Mutations in a minibinder against integration host factor subunit beta

The target was integration host factor subunit beta from a Flavobacteriales bacterium.

Target sequence: MSTGSKRALSSHPQKRKAGMTKAELVAAINNKTGIEREVVLNTIEAFMDQVKNSLEAGEDVHLRGFGSFLVKHRAQKTGRILKNNTTIIIPAHDIPFFKPADVFVEKVKTRAKKTH

Starting binder sequence: MDDDDDDADFEAMLRELREMAAEAAYLASRSSDGDTVERLKAIAFIYDFLSDILEAKGSGNPDARDLLRAAVRNARALLREARRELEDDS

Structure prediction before any mutation:
């Protein structure tokens, strides 16, 4: 383990970041709006909870210009345990899924073309 | 002495918060500055959504009462500033 790789000045700065946390999102909205962080946080958490509850009830959440939260059905699947040649069954189940709106997809696609 | 007024105060504050959310939306419609429009629309949405959340939690929830008081104070200050800014632009 040498320290030579730490001198990668020639590695161009990456646009990839660690990603925004909930706390950073709350701070960004507070800075933009002046709404107190506690209020912003409670609003975001309520939004997330309502999306979860809707999908648990089998109801989609459609947000124009952003996307839809959906329930997708996964069919039953079989597998084999080679150790004793036993067949296992993975039961059918539902999963949450997000489908971005077309305008959202296009904005992300256009971002990549402007990466000078 | 006046803890019995908490339910009436809660309902009055919910009404006030919703009225301020509606005013923020109105001021956004009157502004010609895009950043101001975006800010005021976000304020309107957040306070309108929050008022629905707090109403569902009810006046018996002390955290909901405290949050509602804080939100109303904050909203009053934000709307005073917004009114002043739009008067200066006219």
């Amino acid at each position: 383990m040498s320290t030579g790789s730490k001198r990668a000045l020639s590695s161009h700065p990456q646009k990839r970041k660690a990603g925004m946390t909930k706390a950073e999102l709350v701070a960004a909205i507070n800075n933009k709006t002046g709404i107190e962080r506690e209020v912003v946080l409670n609003t975001i958490e309520a939004f997330m909870d309502q999306v979860k509850n809707s999908l648990e009830a089998g109801e989609d959440v459609h947000l124009r210009g952003f996307g839809s939260f959906l329930v997708k059905h996964r069919a039953q699947k079989t597998g084999r345990i080679l150790k004793n040649n036993t067949t296992i069954i993975i039961p059918a189940h539902d999963i949450p899924f997000f489908k971005p709106a077309d305008v959202f997809v296009e904005k992300v696609k256009t971002r990549a073309k402007k990466t000078h | 002495m006046d803890d019995d007024d908490d339910d009436a105060d809660f309902e009055a504050m919910l009404r006030e918060l919703r009225e301020m959310a509606a005013e923020a939306a109105y001021l956004a419609s009157r502004s010609s500055d895009g950043d101001t429009v975006e800010r005021l629309k976000a304020i309107a949405f957040i306070y309108d959504f929050l008022s629905d959340i707090l109403e569902a939690k009810g006046s018996g929830n002390p955290d909901a009462r405290d949050l509602l008081r804080a939100a109303v104070r904050n909203a009053r200050a934000l709307l005073r500033e917004a009114r002043r800014e739009l008067e200066d632009d006219s």

All structures and outcomes described here were predicted by a model, and none was measured by experiment.

Trial 1. Y47F/I53V, in the binder's second helix, was predicted to improve binding over the starting design. Phe47 lay against target Ile35 as the tyrosine had, and Val53 kept the isoleucine's contact with target Ala46. Binder Ile46 also reached target Thr43. Slightly smaller side chains may have let the helix settle better, but neither mutation could be credited alone. This variant became the parent, the best design so far and the basis for the next trial.

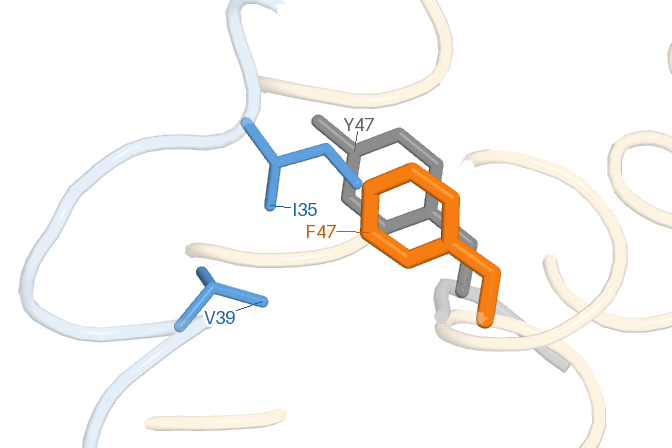
Y47F near target Ile35 and Val39, with the old side chain in gray, the new one in orange and target residues in blue. Throughout, dashed lines are the polar contacts of just the one model drawn; the text goes by what most predictions agree on, which may be fewer bonds.

Trial 2. A42S/F49N, also in helix 2, scored far below the parent. Binder Phe49 had rested on target Thr43, Ala46 and Phe47, whereas the small, polar asparagine held no lasting contact. Position 42 only grazed the target as either alanine or serine. Losing the ring's cover over a largely nonpolar patch was the likelier cause, and the pair was dropped.

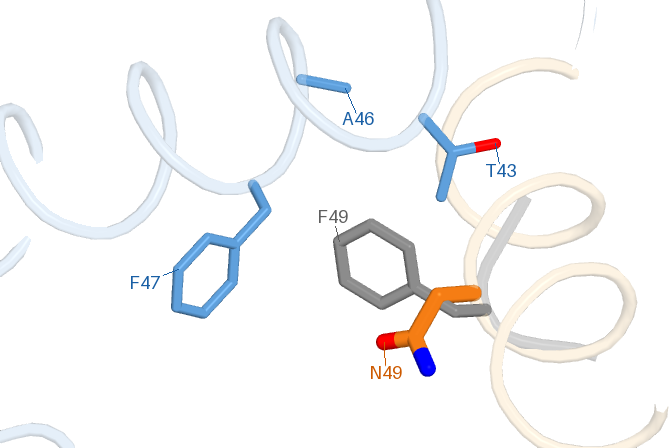
F49N with target Thr43, Ala46 and Phe47.

Trial 3. I46F was predicted to boost binding. In the middle of helix 2, the isoleucine had touched target Ile35 and Thr43. The phenylalanine kept these and extended to Ile29, Val39 and Val40, apparently filling a hydrophobic pocket. Binder Leu50 gained target Thr43, and binder Val53 gained target Phe47. The ring seemed to outweigh the loss of binder Ile43's contact with target Ile35 and of binder Asn74's hydrogen bond to the target Gly34 backbone. Phe46 was carried forward.

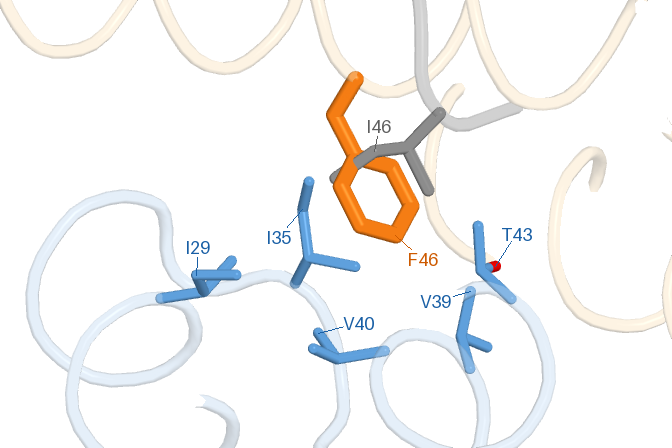
I46F with target Ile29, Ile35, Val39, Val40 and Thr43.

Trial 4. With F46R/A56K, the design was far less likely to bind, by the model. No reliable placement on the target emerged, so the new contacts could not be read. Arginine put a charge where binder Phe46 had met nonpolar side chains, and lysine added bulk where binder Ala56 had touched target Gln50. Either could have interfered, and the parent stood.

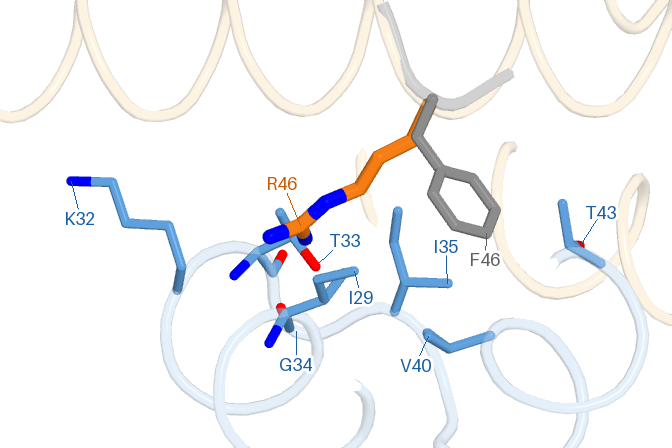
F46R, with the variant laid onto the parent's pose, among target Ile29, Thr33, Ile35, Val40 and Thr43.

Trial 5. F47M/K57Y was predicted to impair binding. Binder Met47 did not maintain the ring's contact with target Ile35. Further along helix 2, Lys57 had touched target Ala46 and formed a salt bridge with target Asp49. Tyr57 gave up the bridge, instead hydrogen-bonding to the Ala46 backbone and lying against Ala46 and Gln50. These gains evidently did not cover the losses, and neither mutation was kept.

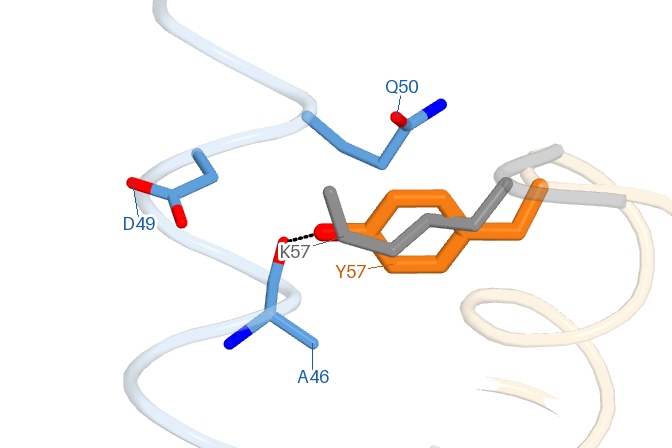
K57Y with target Ala46, Asp49 and Gln50.

Trial 6. The E38P/L67Y variant was expected to be a much weaker binder. Binder Glu38 had formed a salt bridge with target Lys32, which proline could not do, and proline also risked distorting helix 2. In helix 3, Leu67 had contacted target Val39 and Asn42, but the bulkier tyrosine retained only Asn42. With plausible damage at both sites, the pair was discarded.

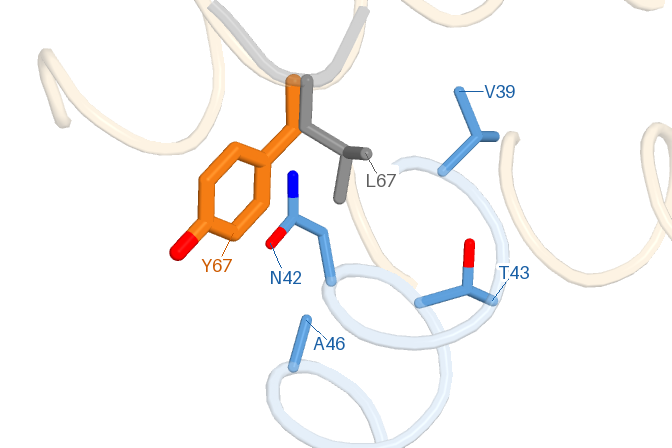
L67Y with target Val39, Asn42, Thr43 and Ala46.

Trial 7. L67S alone was predicted to diminish binding sharply. The short, polar serine reached neither target Val39 nor Asn42, and binder Lys57 lost its hold on target Ala46 and Asp49. This suggested that the leucine's nonpolar contact in helix 3 helped seat the wider interface. Leu67 stayed.

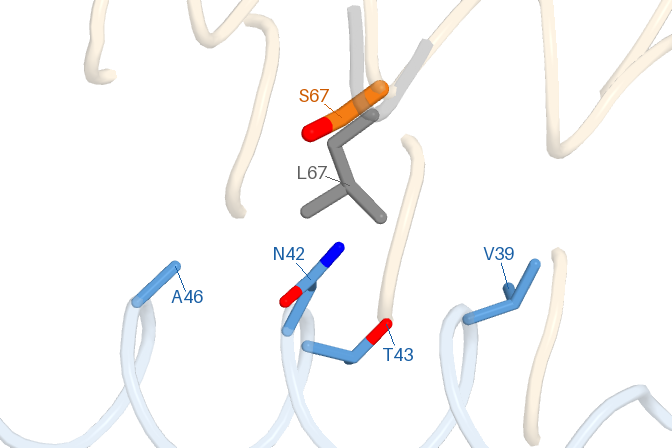
L67S with target Val39, Asn42, Thr43 and Ala46.

Trial 8. E38L/F46L scored well below the parent. Binder Leu38 lost the salt bridge to target Lys32 and offered no stable contact in return. Leu46 touched target Ile35 and Thr43 but fell short of Ile29, Val39 and Val40, much like the original isoleucine, and several neighboring contacts reverted too. Hydrophobicity without the ring's reach seemed insufficient, although the lost charge pair may have contributed. Both mutations were rejected.

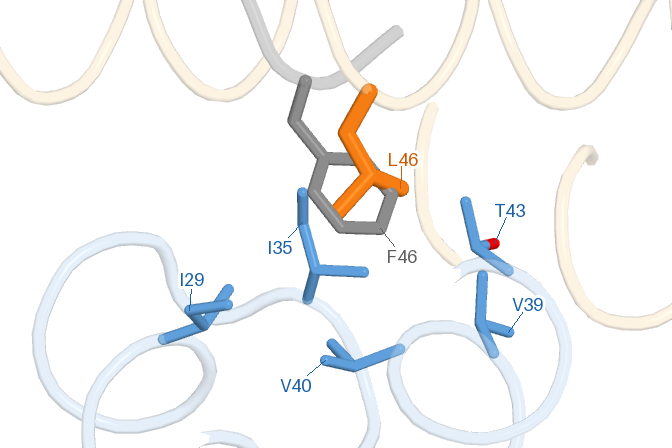
F46L with target Ile29, Ile35, Val39, Val40 and Thr43.

Trial 9. V53P/K57A was predicted to impair binding severely. Binder Val53 had sat against target Ala46 and Phe47, and binder Lys57 against target Ala46 and Asp49. Neither replacement stayed in contact, and binder Phe49 came away from target Thr43. Proline probably disturbed helix 2, while alanine lacked the lysine's length and charge. The parent was unchanged.

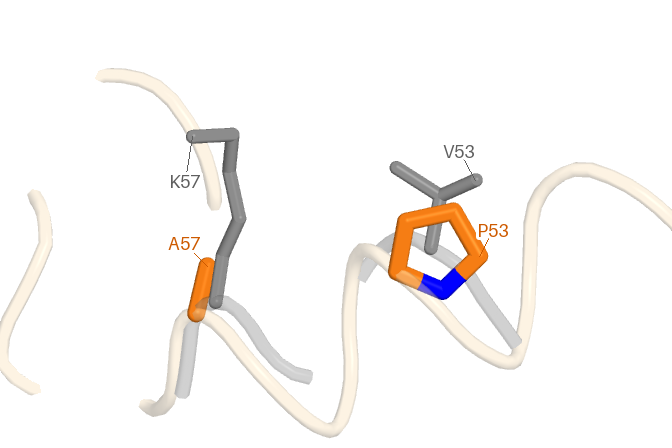
K57A and V53P, with the old binder laid onto the new pose and no target residue near enough to draw.

Trial 10. By the model, I43Y/K57N made binding far less likely. Binder Ile43 had touched target Thr33, and Lys57 had paired with target Asp49, but the variant could not be positioned with confidence. A large ring at 43 might have crowded the interface, and asparagine at 57 was shorter and uncharged. The cause remained unresolved, and the pair was set aside.

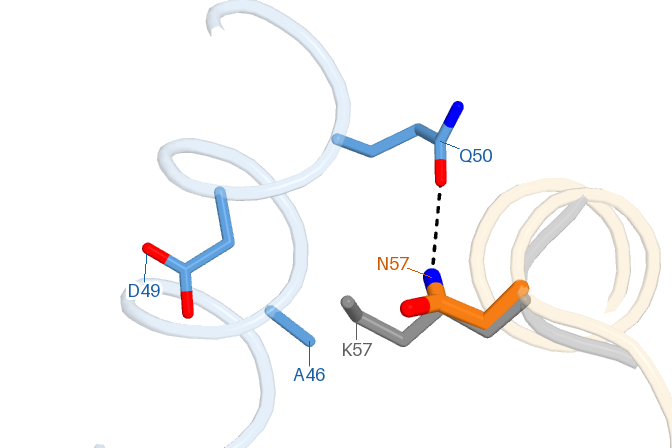
K57N with target Ala46, Asp49 and Gln50.

Trial 11. N74Q, in helix 3, left predicted binding about the same. Like the asparagine, Gln74 lay against target Glu36 and hydrogen-bonded to its backbone. It added another hydrogen bond to Glu36, while binder Leu78 lost contact with target Gly34. Either amide seemed to suit this target loop, and the parent kept Asn74.

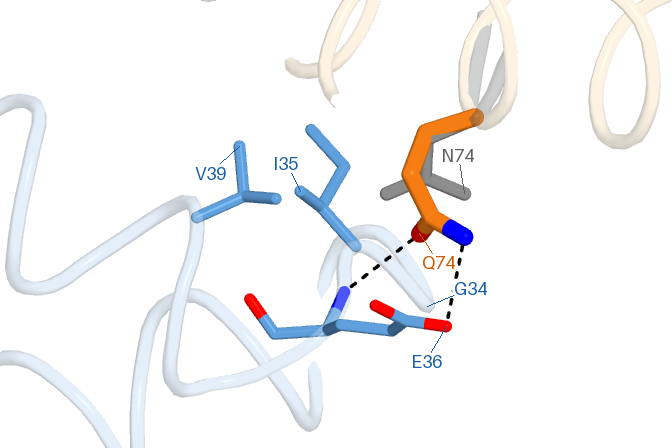
N74Q with target Gly34, Ile35, Glu36 and Val39.

Trial 12. I43Q/P62E was expected to give a stronger binder. Ile43 had only rested on target Thr33, whereas Gln43 hydrogen-bonded to that residue's backbone and touched both Thr33 and Ile35. Glutamine plausibly suited the end of this target helix, where backbone carbonyls tend to be free. Binder position 62 had no persistent target contact before or after, though replacing proline might have affected helix 3 itself. The effects were not separated, and both mutations entered the new parent.

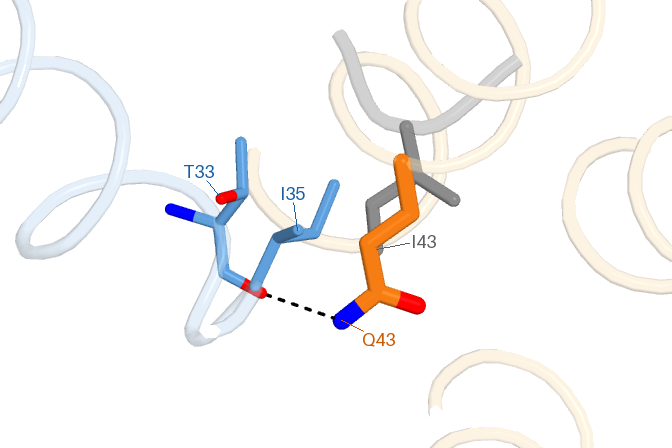
I43Q with target Thr33 and Ile35.

Trial 13. D6K/L50A scored about level with the parent. Binder position 6, in helix 1, did not engage the target in either form. In helix 2, Ala50 only brushed target Thr43, which the leucine had contacted firmly, and binder Gln43 lost target Ile35. The leucine's contact therefore appeared dispensable, unless the charge reversal compensated. The parent was retained.

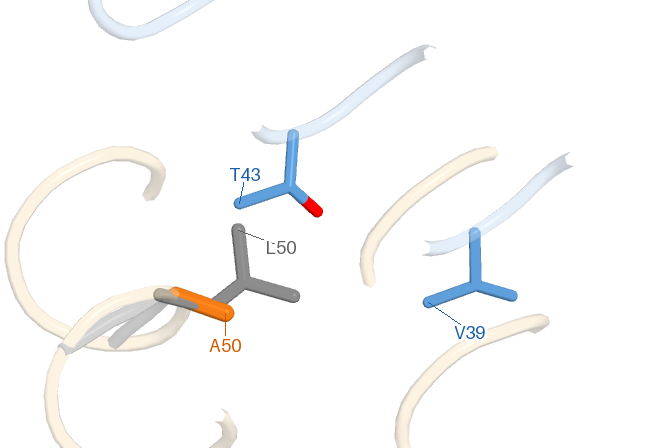
L50A with target Val39 and Thr43.

Trial 14. On its own, V53Y was predicted to diminish binding greatly. The tyrosine kept the valine's contact with target Ala46 but not with target Phe47. Binder Phe49 gained target Ala46, yet binder Ala42, Gln43 and Phe46 lost their packing against target Lys32, Thr33 and Val39, respectively. The ring was probably too large for this site and shifted the helix. Val53 remained.

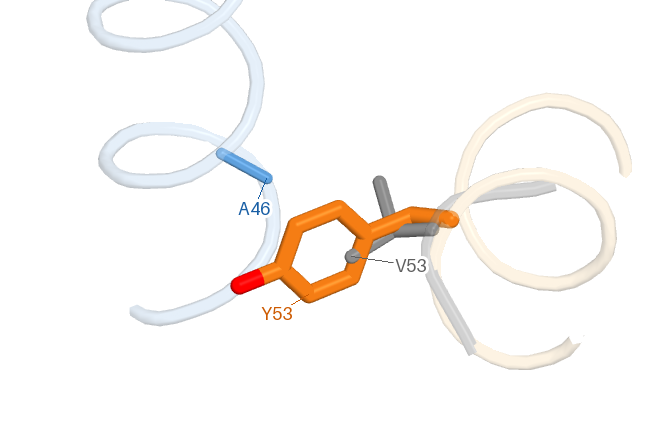
V53Y beside target Ala46, with the old binder laid onto the new pose.

Trial 15. A42G/F46Q left the design much less likely to bind, by the model. No dependable bound arrangement was found. Binder Ala42 had touched target Lys32, and glycine both removed that methyl group and could loosen the helix. Glutamine at 46 offered a polar amide to the hydrophobic pocket that phenylalanine had filled, a likely mismatch. Neither mutation was adopted.

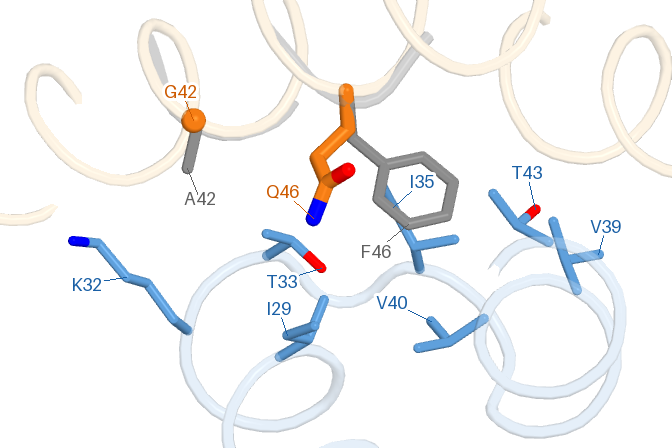
F46Q and A42G, with the variant laid onto the parent's pose, near target Ile29, Lys32, Thr33, Ile35, Val39, Val40 and Thr43.

Trial 16. F49L/A70E fell far below the parent in the model's scoring. Binder Leu49 contacted target Leu63 instead of target Thr43 and Phe47. Binder Gln43 also lost target Ile35, and binder Phe46 lost target Val39. In helix 3, Glu70 skimmed target Val39 as the alanine had, but brought a charge near target Glu38. Poorer packing or repulsion could have been responsible, and the pair was dropped.

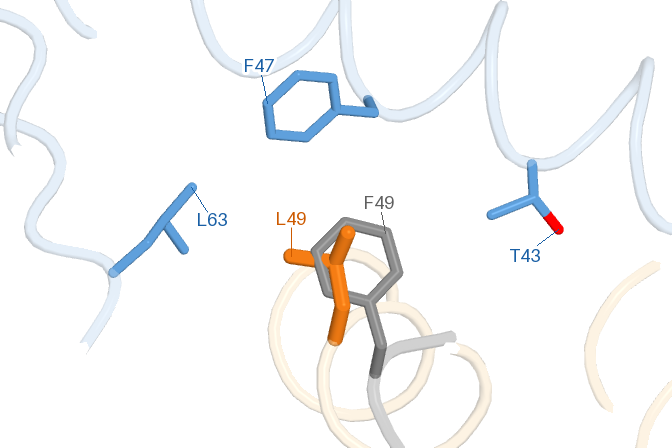
F49L with target Thr43, Phe47 and Leu63.

Trial 17. A large drop in binding was predicted for F46A/F47L. Binder Ala46 made only glancing contact with target Thr33 and Ile35, leaving the pocket unfilled, while Leu47 preserved the contact with Ile35. Binder Leu50 and Val53 picked up target Val39 and Thr43, but binder Arg39, Gln43 and Ala56 each lost packing. The missing ring at 46 was the more probable cause, and both phenylalanines stayed.

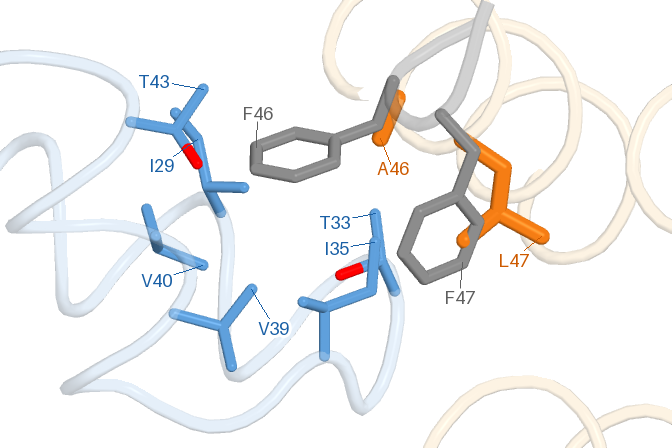
F46A and F47L with target Ile29, Thr33, Ile35, Val39, Val40 and Thr43.

Trial 18. A8V/A70M made little difference to predicted binding. Binder position 8, in helix 1, remained without steady contacts. Met70 lay against target Glu38, whereas the alanine had scarcely reached target Val39. There seemed to be room for a longer neutral side chain, but no evident benefit, so the parent stood.

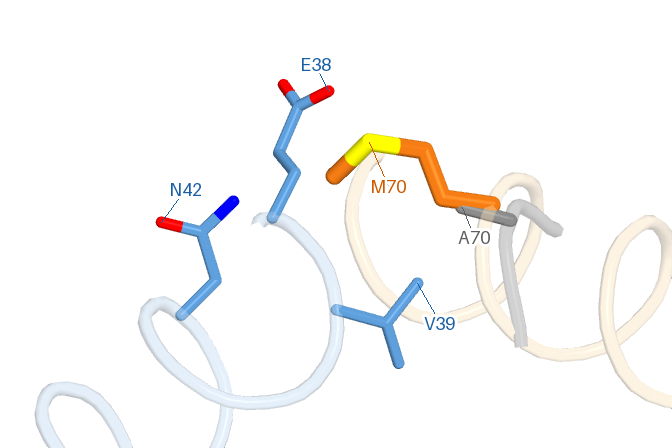
A70M with target Glu38, Val39 and Asn42.

Trial 19. The R39D/K57W variant was expected to be a far weaker binder. Binder Asp39 exchanged the arginine's packing on target Thr33 for a salt bridge with target Lys32. Trp57 touched target Ala46 but not Gln50, both of which the parent's lysine contacted, and binder Gln43 lost target Ile35. The new charge pair apparently could not offset the lost packing, and the variant was rejected.

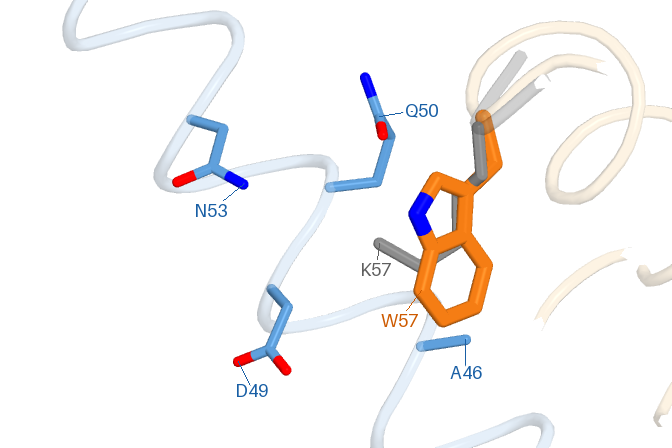
K57W with target Ala46, Asp49, Gln50 and Asn53.

The best design overall came from trial 12 and carried I43Q/I46F/Y47F/I53V/P62E. It scored far above the starting design, and its interface was predicted with confidence.

Final binder sequence: MDDDDDDADFEAMLRELREMAAEAAYLASRSSDGDTVERLKAQAFFFDFLSDVLEAKGSGNEDARDLLRAAVRNARALLREARRELEDDS

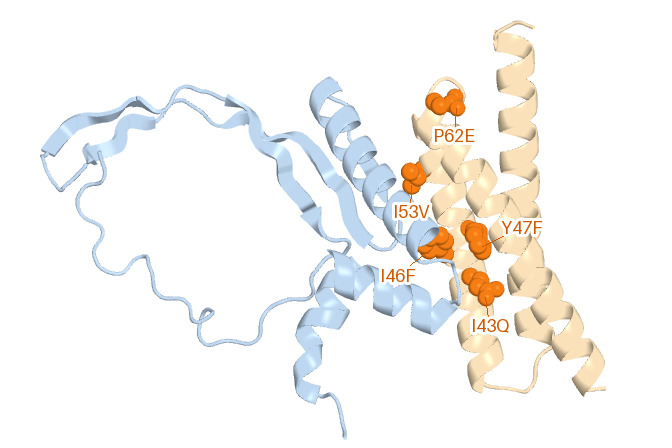
The final complex, with the target in pale blue, the binder in pale orange and side chains that differ from the start as orange spheres.

The predictions favored a binder that covered this target's nonpolar surface with closely fitted side chains from helices 2 and 3. The clearest preference was phenylalanine at binder position 46, reaching target Ile29, Ile35, Val39, Val40 and Thr43. It outscored isoleucine directly, and every variant with a smaller, polar or charged replacement fared much worse, though each carried a second mutation. Beside it, the model favored Phe49 over target Thr43 and Phe47, a compact aliphatic residue at 53 against target Ala46 and Phe47, and Leu67 against target Val39 and Asn42.

Around that core, the best design placed its Phe47 on target Ile35, Gln43 at the target Thr33 backbone and Asn74 at the target Glu36 backbone, where glutamine served equally well. Binder Lys57 appeared worth keeping for its reach along target Ala46 and Gln50, although it was never changed alone. Binder positions 50 and 70 seemed more tolerant, accepting alanine and methionine, respectively.

The predictions argued against a bulky ring at binder position 53 or a small polar residue at 67 and, less directly, against proline or glycine within helix 2 and charge in the hydrophobic pocket. A new hydrogen bond or salt bridge did not improve predicted binding when it came at the expense of existing packing.